The target was a protein from Nocardia containing a cold-shock domain, a small beta-barrel fold often associated with binding nucleic acids. The site lay across a few short strands and their neighboring loops, a surface that mixes small and hydrophobic residues with scattered charges. The binder was a 122-residue nanobody.

Target sequence: MKTGIVAWYDVKLGYGFIARGAGEKDLFVHFSGLADRDARIPVAGDAVVFDIEVGLRGPKAVNARILAGPGGEPQPAAVPERR

Starting nanobody: QVQLQESGGGLVQAGGSLRLSCAASGTTVSSNIFGWYRQAPGKERELVAGIIRRGVRFYADSVKGRFTISRDNAKNTVYLQMNSLKPEDTAVYYCAVFPRDPNNPNRLIRYWGQGTQVTVSS

Backbone model:
């Protein structure tokens, strides 16, 4: 389980890249690698948690989830009701 | 043109505290995303704290409750206050800044400092 900051994600292209550390290339993430169908699409500056899978075209992020709250714990779909 | 200089590392006993500083030039700390990363010998570099999208402060579980990220806009500096230090916190600590690409504002550019060593003895 790794953590990084989304460098960019393009909704039209369906993919983007995660910045994970110095001296390493940014990590590719495809829409199919996003863990939660109900989660919002990542945008630049989001913190994400993910696993790395090595495919035919090199490493990619899989099971990627946006870290929604302080302290980095993902908050699945339970959003407080607005007033 | 963007430069980051970390300072404040050193040798400290377990249970002690250190404050790391990251002085920025060529960019401002008030409007950017920042991350503190660390790399222990034989391990991958990991994100431990950040000021992320919308100004939210992020902490990895391994440091939550012990580390605090902050910034001082007047000094153009970002800090990492590290309390209750443990030997497993021993690493080179790097600050990173992620300004927006002026040619593609939906994308971030990444700049790194040179790192500062933190060593926590038992």
């Amino acid at each position: 389980m790794k953590t990084g900051i989304v460098a960019w994600y393009d909704v039209k292209l369906g993919y983007g890249f995660i910045a994970r550390g110095a001296g390493e290339k940014d990590l590719f993430v495809h829409f199919s690698g996003l863990a939660d169908r109900d989660a919002r699409i990542p945008v630049a500056g989001d913190a994400v948690v993910f696993d790395i899978e090595v495919g035919l075209r090199g490493p990619k992020a899989v099971n990627a989830r946006i870290l929604a709250g302080p302290g980095g714990e993902p908050q699945p779909a339970a959003v407080p009701e607005r007033r | 043109q963007v430069q980051l200089q970390e300072s404040g590392g050193g040798l400290v006993q377990a249970g002690g505290s250190l404050r790391l500083s990251c002085a920025a030039s060529g960019t401002t700390v008030s409007s950017n995303i920042f991350g503190w990363y660390r790399q222990a010998p034989g391990k991958e570099r990991e994100l431990v704290a950040g000021i992320i999208r919308r100004g939210v402060r992020f902490y990895a579980d391994s440091v939550k409750g012990r580390f605090t990220i902050s910034r001082d806009n007047a000094k153009n500096t970002v800090y990492l206050q590290m309390n209750s230090l443990k030997p497993e916190d021993t690493a080179v600590y790097y600050c990173a800044v992620f300004p927006r690409d002026p040619n593609n504002p939906n994308r971030l550019i990444r700049y790194w400092g040179q790192g500062t060593q933190v060593t926590v003895s038992s």

Residues are numbered sequentially along each chain, not by an antibody scheme, and every mutation is in the nanobody. All structures and outcomes here are computed predictions, and none has been checked by experiment. Each step was made on the best design so far and compared with it.

## Step 1: p.Arg57Asn/p.Leu108Trp

Arg57 in CDR2 had no steady contact with the target. Leu108 in CDR3 rested against target Ala44 and made a backbone-to-backbone hydrogen bond with Ala7. The pair was computed to be strongly unfavorable and was dropped. No reliable binding pose emerged. Tryptophan may have fitted poorly in leucine's place, though the two mutations could not be separated.

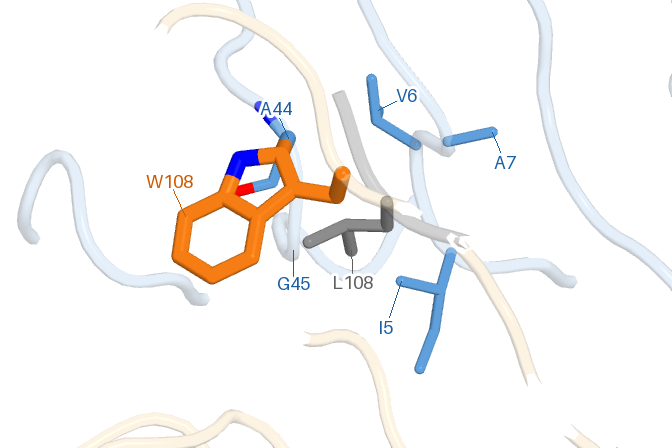
Close-up of p.Leu108Trp near target Ala7 and Ala44, with the old side chain in gray, the new one in orange and target residues in blue. Only one of the repeated predictions is pictured each time, with dashes for its possible hydrogen bonds; the discussion ignores those that don't recur across predictions.

## Step 2: p.Asn106Pro/p.Arg110Thr

In CDR3, Asn106 only grazed target Ala7, Trp8 and Ala44, while Arg110 formed a salt bridge with Asp26. The variant scored below the starting design and was set aside. Its position on the target was uncertain. Threonine is short and uncharged, so losing the salt bridge was a plausible cause.

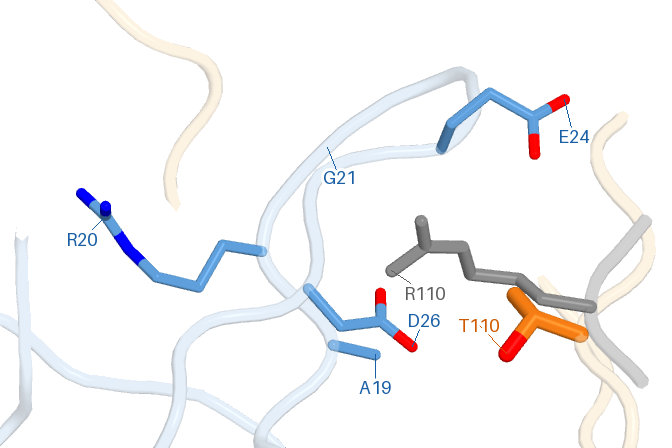
The p.Arg110Thr mutation beside target Ala19, Gly21 and Asp26.

## Step 3: p.Ile52Leu

Ile52 in CDR2 lay against target Ala47. Predicted affinity was essentially unchanged, and isoleucine stayed. The leucine touched target Ala68 and Gly69 instead, while nanobody Glu44 lost its salt bridge to Lys2 and nanobody Arg53 its packing against Val43 and Gly45. The gains and losses may simply have canceled.

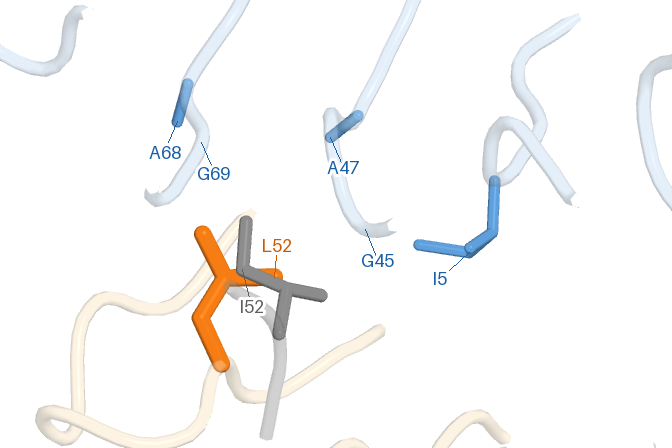
The p.Ile52Leu mutation with target Ala47, Ala68 and Gly69.

## Step 4: p.Ile52Thr/p.Leu108Arg

Ile52 contacted target Ala47, and Leu108 sat by Ala44 with its backbone bonded to Ala7. This variant was expected to be a much weaker binder and was discarded. It had no convincing pose. Both mutations put polar groups where hydrophobic side chains had met small nonpolar residues, and either could have been costly.

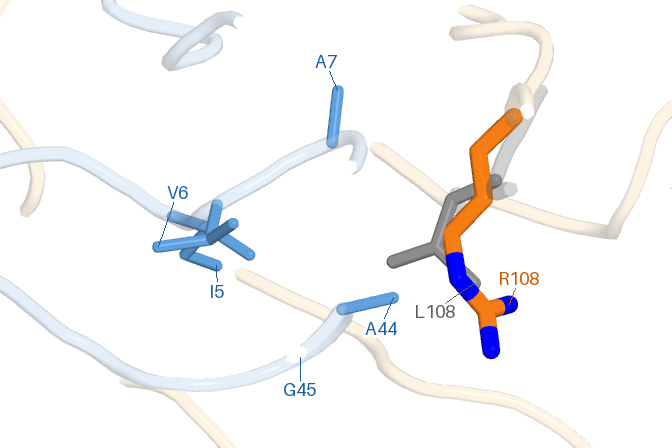
The p.Leu108Arg mutation near target Ile5, Ala7 and Ala44, overlaid on the earlier design's pose.

## Step 5: p.Arg100Tyr/p.Arg110Lys

Arg100 in CDR3 only brushed target Ala44, and Arg110 paired with Asp26. Predicted affinity rose, making this the best design so far. Tyr100 leaned on target Ala44 and hydrogen-bonded to its backbone, while Lys110 kept the salt bridge. The ring's added contact was a likely contributor, although neither mutation was tried alone.

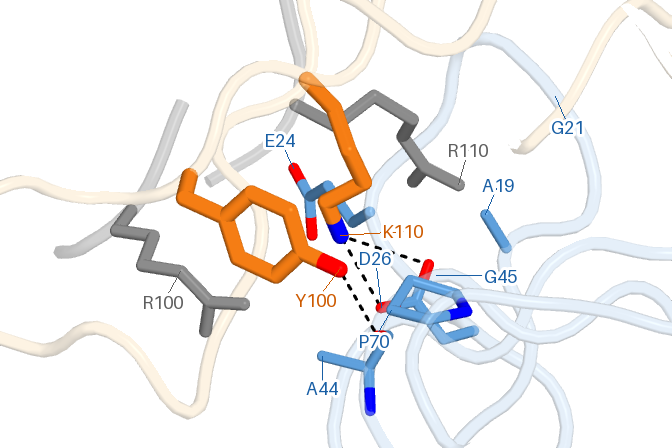
The p.Arg100Tyr/p.Arg110Lys mutations with target Asp26, Ala44 and Gly45.

## Step 6: p.Ile52Met

In the updated complex, Ile52 touched target Ala47 and Ala68. The mutation was computed to be favorable and was carried forward. Met52 kept those contacts and also reached target Pro70, probably because its longer, unbranched chain could extend where isoleucine and leucine had not. The gain came despite lost framework contacts, including a salt bridge from nanobody Glu44 to target Arg20.

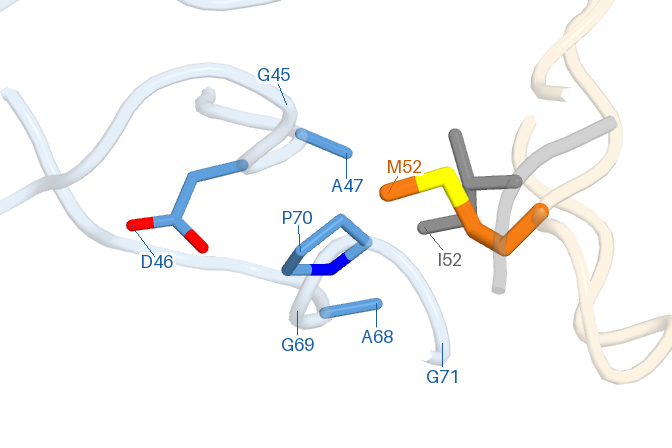
The p.Ile52Met mutation among target Ala47, Ala68 and Pro70.

## Step 7: p.Ile33Val/p.Arg107Asn

Ile33 in CDR1 contacted target Gly45 and Pro70, and Arg107 in CDR3 lay against Trp8. The variant scored far below the best design so far and was not kept. No dependable pose was found. Arginine can stack its flat, charged end on an aromatic ring, and the shorter asparagine may have lost that contact, though the valine's share was unknown.

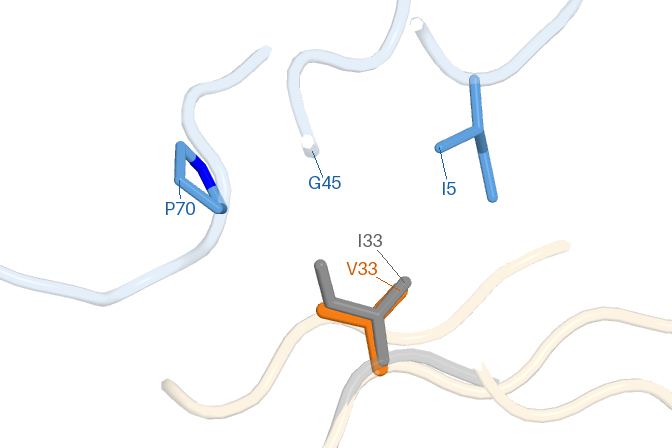
The p.Ile33Val mutation near target Ile5, Gly45 and Pro70, placed on the earlier design's pose.

## Step 8: p.Ile33Thr/p.Lys110Arg

Ile33 sat against target Gly45 and Pro70, while Lys110 formed a salt bridge with Asp26 and a hydrogen bond to the backbone of Gly21. The result was expected to be a stronger binder, and both mutations were kept.

Thr33 only skimmed target Ile5 and Pro70. The restored Arg110 held lysine's interactions and added packing against Ala19. Elsewhere, nanobody Phe58 gained contact with target Leu67 and nanobody Asp61 hydrogen-bonded to Met1, while Tyr100 lost its bond to target Ala44 and other contacts also fell away. Arginine's broader tip may have helped, but so may this wider rearrangement.

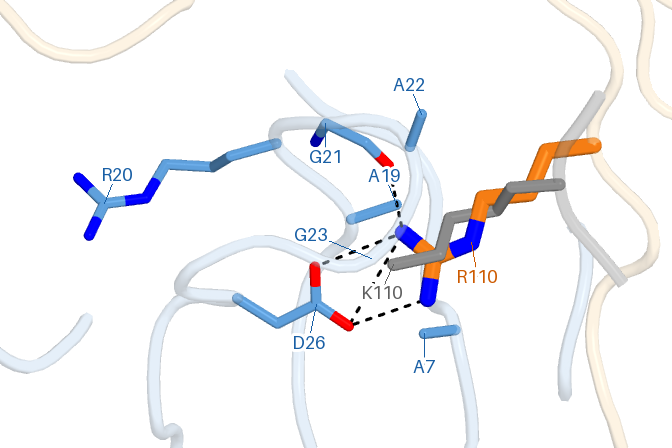
The p.Lys110Arg mutation beside target Ala19, Gly21 and Asp26.

## Step 9: p.Phe34Val/p.Asn106Pro

Phe34 in CDR1 made no lasting contact with the target, and Asn106 lightly touched Ala7, Trp8 and Ala44. This pair scored above the best design so far and replaced it.

Val34 and Pro106 met the target no more than their predecessors had, and Met52 lost contact with target Ala68, so the contacts did not explain the gain. Proline may have stiffened CDR3 in a useful shape. Its presence here also pointed to p.Arg110Thr as the likelier problem in step 2.

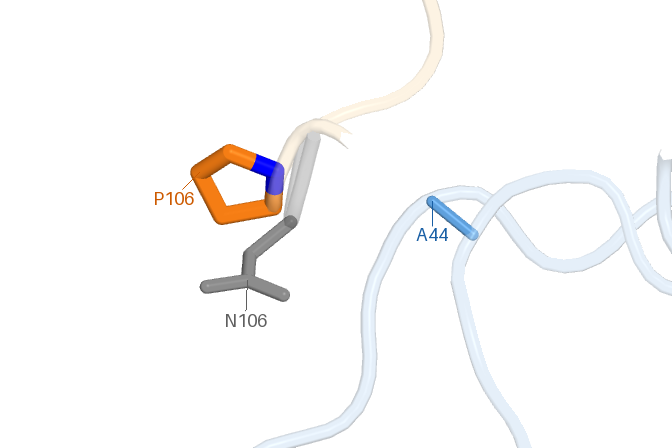
The p.Asn106Pro mutation near target Ala44.

## Step 10: p.Arg110Asp

Arg110 lay along target Ala19 and Gly21, hydrogen-bonded to the Gly21 backbone and paired with Asp26. Predicted affinity fell sharply, and arginine was retained. The variant could not be placed with confidence. Aspartate would bring a negative charge toward target Asp26, a likely explanation that also fitted the results with lysine and threonine: this position appeared to need a long, positive side chain.

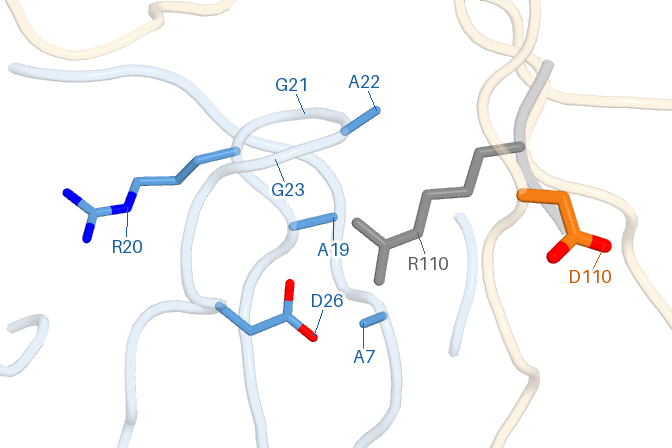
The p.Arg110Asp mutation with target Ala19, Gly21 and Asp26.

## Step 11: p.Arg53Leu/p.Arg54Phe

In CDR2, Arg53 touched target Gly71. Arg54 hydrogen-bonded to the Gly71 backbone, ran along Gly72 and Glu73, and formed a salt bridge with Glu73. The double mutation was computed to be highly unfavorable and was abandoned. No clear pose remained. Hydrophobic side chains can supply neither the charge nor the hydrogen bond, which probably mattered most at position 54.

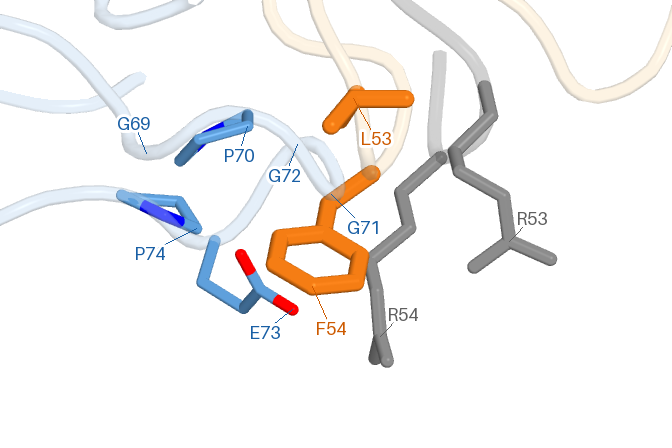
The p.Arg53Leu/p.Arg54Phe mutations by target Gly71, Gly72 and Glu73, superposed on the earlier design's pose.

## Step 12: p.Met52Leu/p.Leu108Arg

Met52 contacted target Ala47, Pro70 and Gly72. Leu108 nestled against Ile5 and Ala7, still bonded to the Ala7 backbone. The variant scored well below the best design so far and was rejected. Its binding mode was unresolved. Leucine at 52 had been tolerated in step 3, albeit in an earlier design, so a charge on the nonpolar patch under position 108 was the stronger suspect.

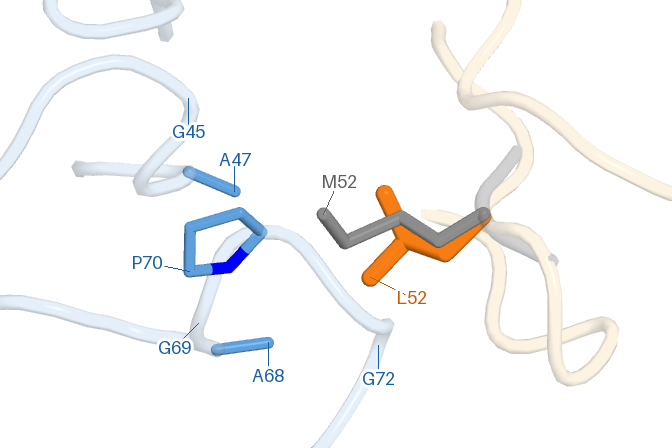
The p.Met52Leu mutation near target Ala47, Pro70 and Gly72, shown on the earlier design's pose.

## Step 13: p.Phe58Ala/p.Leu108Ala

Phe58 in CDR2 covered target Thr3, Ile5, Ala47 and Leu67, and Leu108 met Ile5 and Ala7. A far weaker binder was expected from this pair, so neither mutation was kept. The prediction gave no trustworthy pose. Trimming both side chains to a methyl group presumably removed much of the hydrophobic packing around target Ile5.

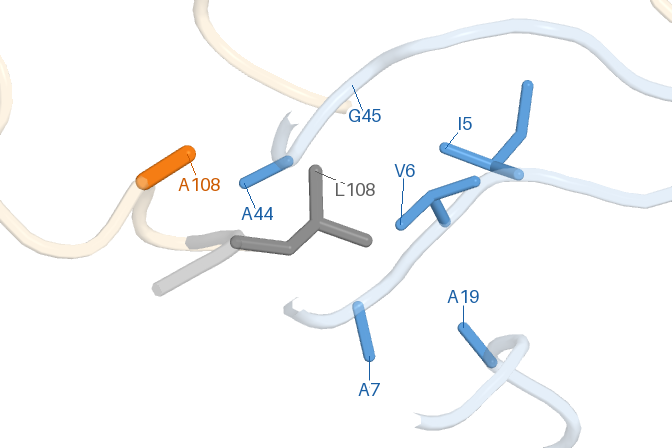
The p.Leu108Ala mutation by target Ile5 and Ala7, overlaid on the earlier design's pose.

## Step 14: p.Val56Leu/p.Phe58Ala

Val56 in CDR2 touched target Pro74, and Phe58 spanned the patch formed by Thr3, Ile5, Ala47 and Leu67. Predicted affinity fell steeply, and the variant was dropped. It lacked a well-defined pose. Sharing p.Phe58Ala with the previous step suggested that the ring mattered, though a larger residue at 56 might also have interfered.

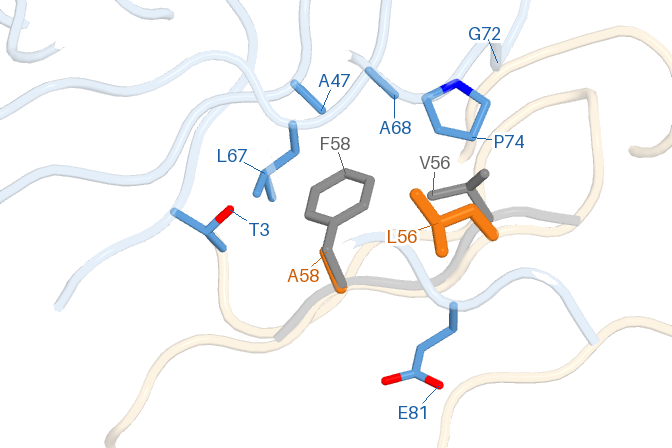
The p.Val56Leu/p.Phe58Ala mutations with target Thr3, Ala47, Leu67 and Pro74, placed on the earlier design's pose.

## Step 15: p.Arg54His/p.Pro105Leu

Arg54 engaged target Gly71, Gly72 and Glu73, including the salt bridge, while Pro105 in CDR3 just grazed Ala44. The pair was computed to be very unfavorable and was not adopted.

His54 touched target Gly72 and hydrogen-bonded to the backbone of Gly69, but made no salt bridge. Leu105 had no stable contact, and nanobody Arg53 left target Gly71, although Met52 regained Ala68. Histidine is shorter than arginine and mostly neutral, so the missing charge pair was a likely cause. Removing the proline may also have loosened CDR3.

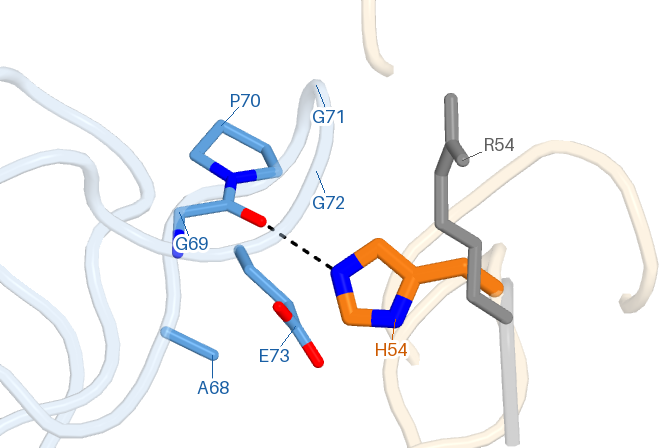
The p.Arg54His mutation beside target Gly69, Gly72 and Glu73.

## Step 16: p.Pro105Phe/p.Leu108Arg

Pro105 had only marginal contact with target Ala44, whereas Leu108 pressed against Ile5 and Ala7. The variant scored far below the best design so far and was set aside. No credible pose was obtained. As in steps 4 and 12, arginine seemed ill-suited to this nonpolar spot, though replacing the proline could have added to the loss.

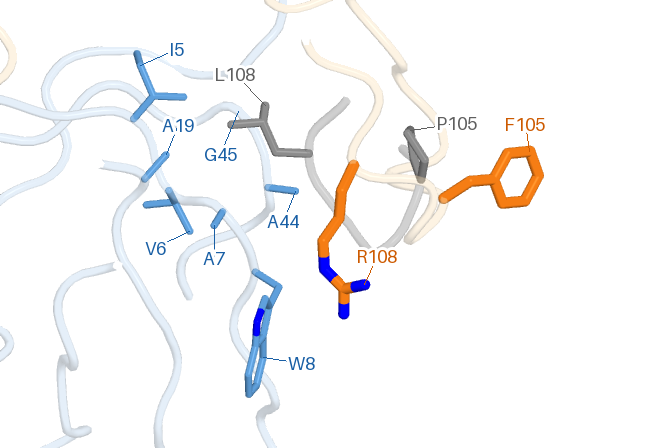
The p.Pro105Phe/p.Leu108Arg mutations near target Ile5, Ala7 and Ala44, superposed on the earlier design's pose.

## Step 17: p.Arg107Phe

Arg107 rested on target Trp8. With this mutation alone, the nanobody was expected to be a much weaker binder, and arginine stayed. The complex could not be modeled reliably. Together with the asparagine variant in step 7, this suggested that the site favored arginine's reach and charge, perhaps for a cation–π interaction with the tryptophan.

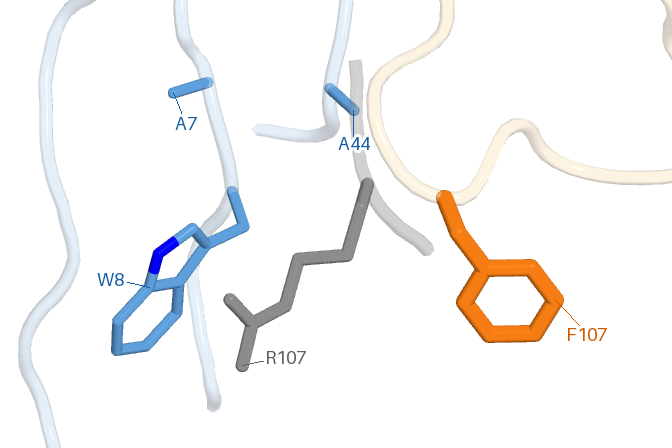
The p.Arg107Phe mutation by target Trp8, shown on the earlier design's pose.

## What this target wants from a binder

The best design overall came from step 9 and carried p.Ile33Thr/p.Phe34Val/p.Ile52Met/p.Arg100Tyr/p.Asn106Pro, with position 110 back at its original arginine. It scored far above the starting nanobody, and its interface was predicted with confidence.

Final nanobody: QVQLQESGGGLVQAGGSLRLSCAASGTTVSSNTVGWYRQAPGKERELVAGIMRRGVRFYADSVKGRFTISRDNAKNTVYLQMNSLKPEDTAVYYCAVFPYDPNNPPRLIRYWGQGTQVTVSS

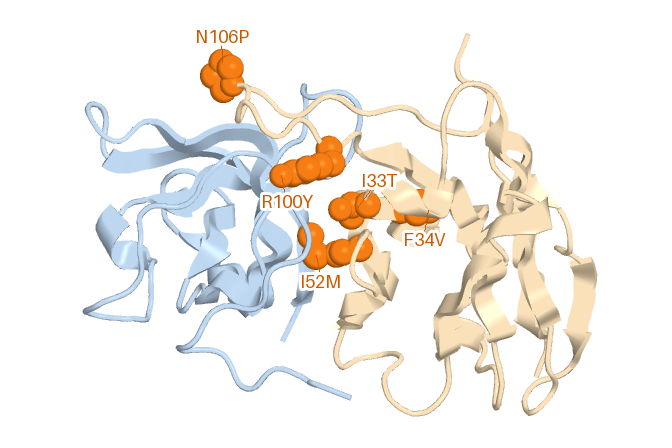
The whole final complex, with the target in pale blue, the nanobody in pale orange and side chains that differ from the start as orange spheres.

The predictions favored hydrophobic cover over the target's strands. Nanobody Phe58 lay across Thr3, Ile5, Ala47 and Leu67, and Leu108 fitted against Ile5 and Ala7 while pairing with the Ala7 backbone. A flexible methionine at 52 linked target Ala47 to Pro70 and Gly72, and was the only gain traced to a single mutation. Nanobody Tyr100 ended up against target Pro70 and Gly71.

Around that center, the predictions favored long, positive side chains: Arg110 for target Asp26, Arg54 for Glu73 and Arg107 for Trp8. The framework added salt bridges from Glu44 to target Lys25 and from Glu46 to Lys2.

The clearest things to avoid, each computed to be very costly on its own, were aspartate at 110 and phenylalanine at 107. The predictions also disfavored shrinking Phe58, replacing Arg54 or Pro105, and making position 108 bulkier, smaller or charged, though those lessons came only from paired mutations.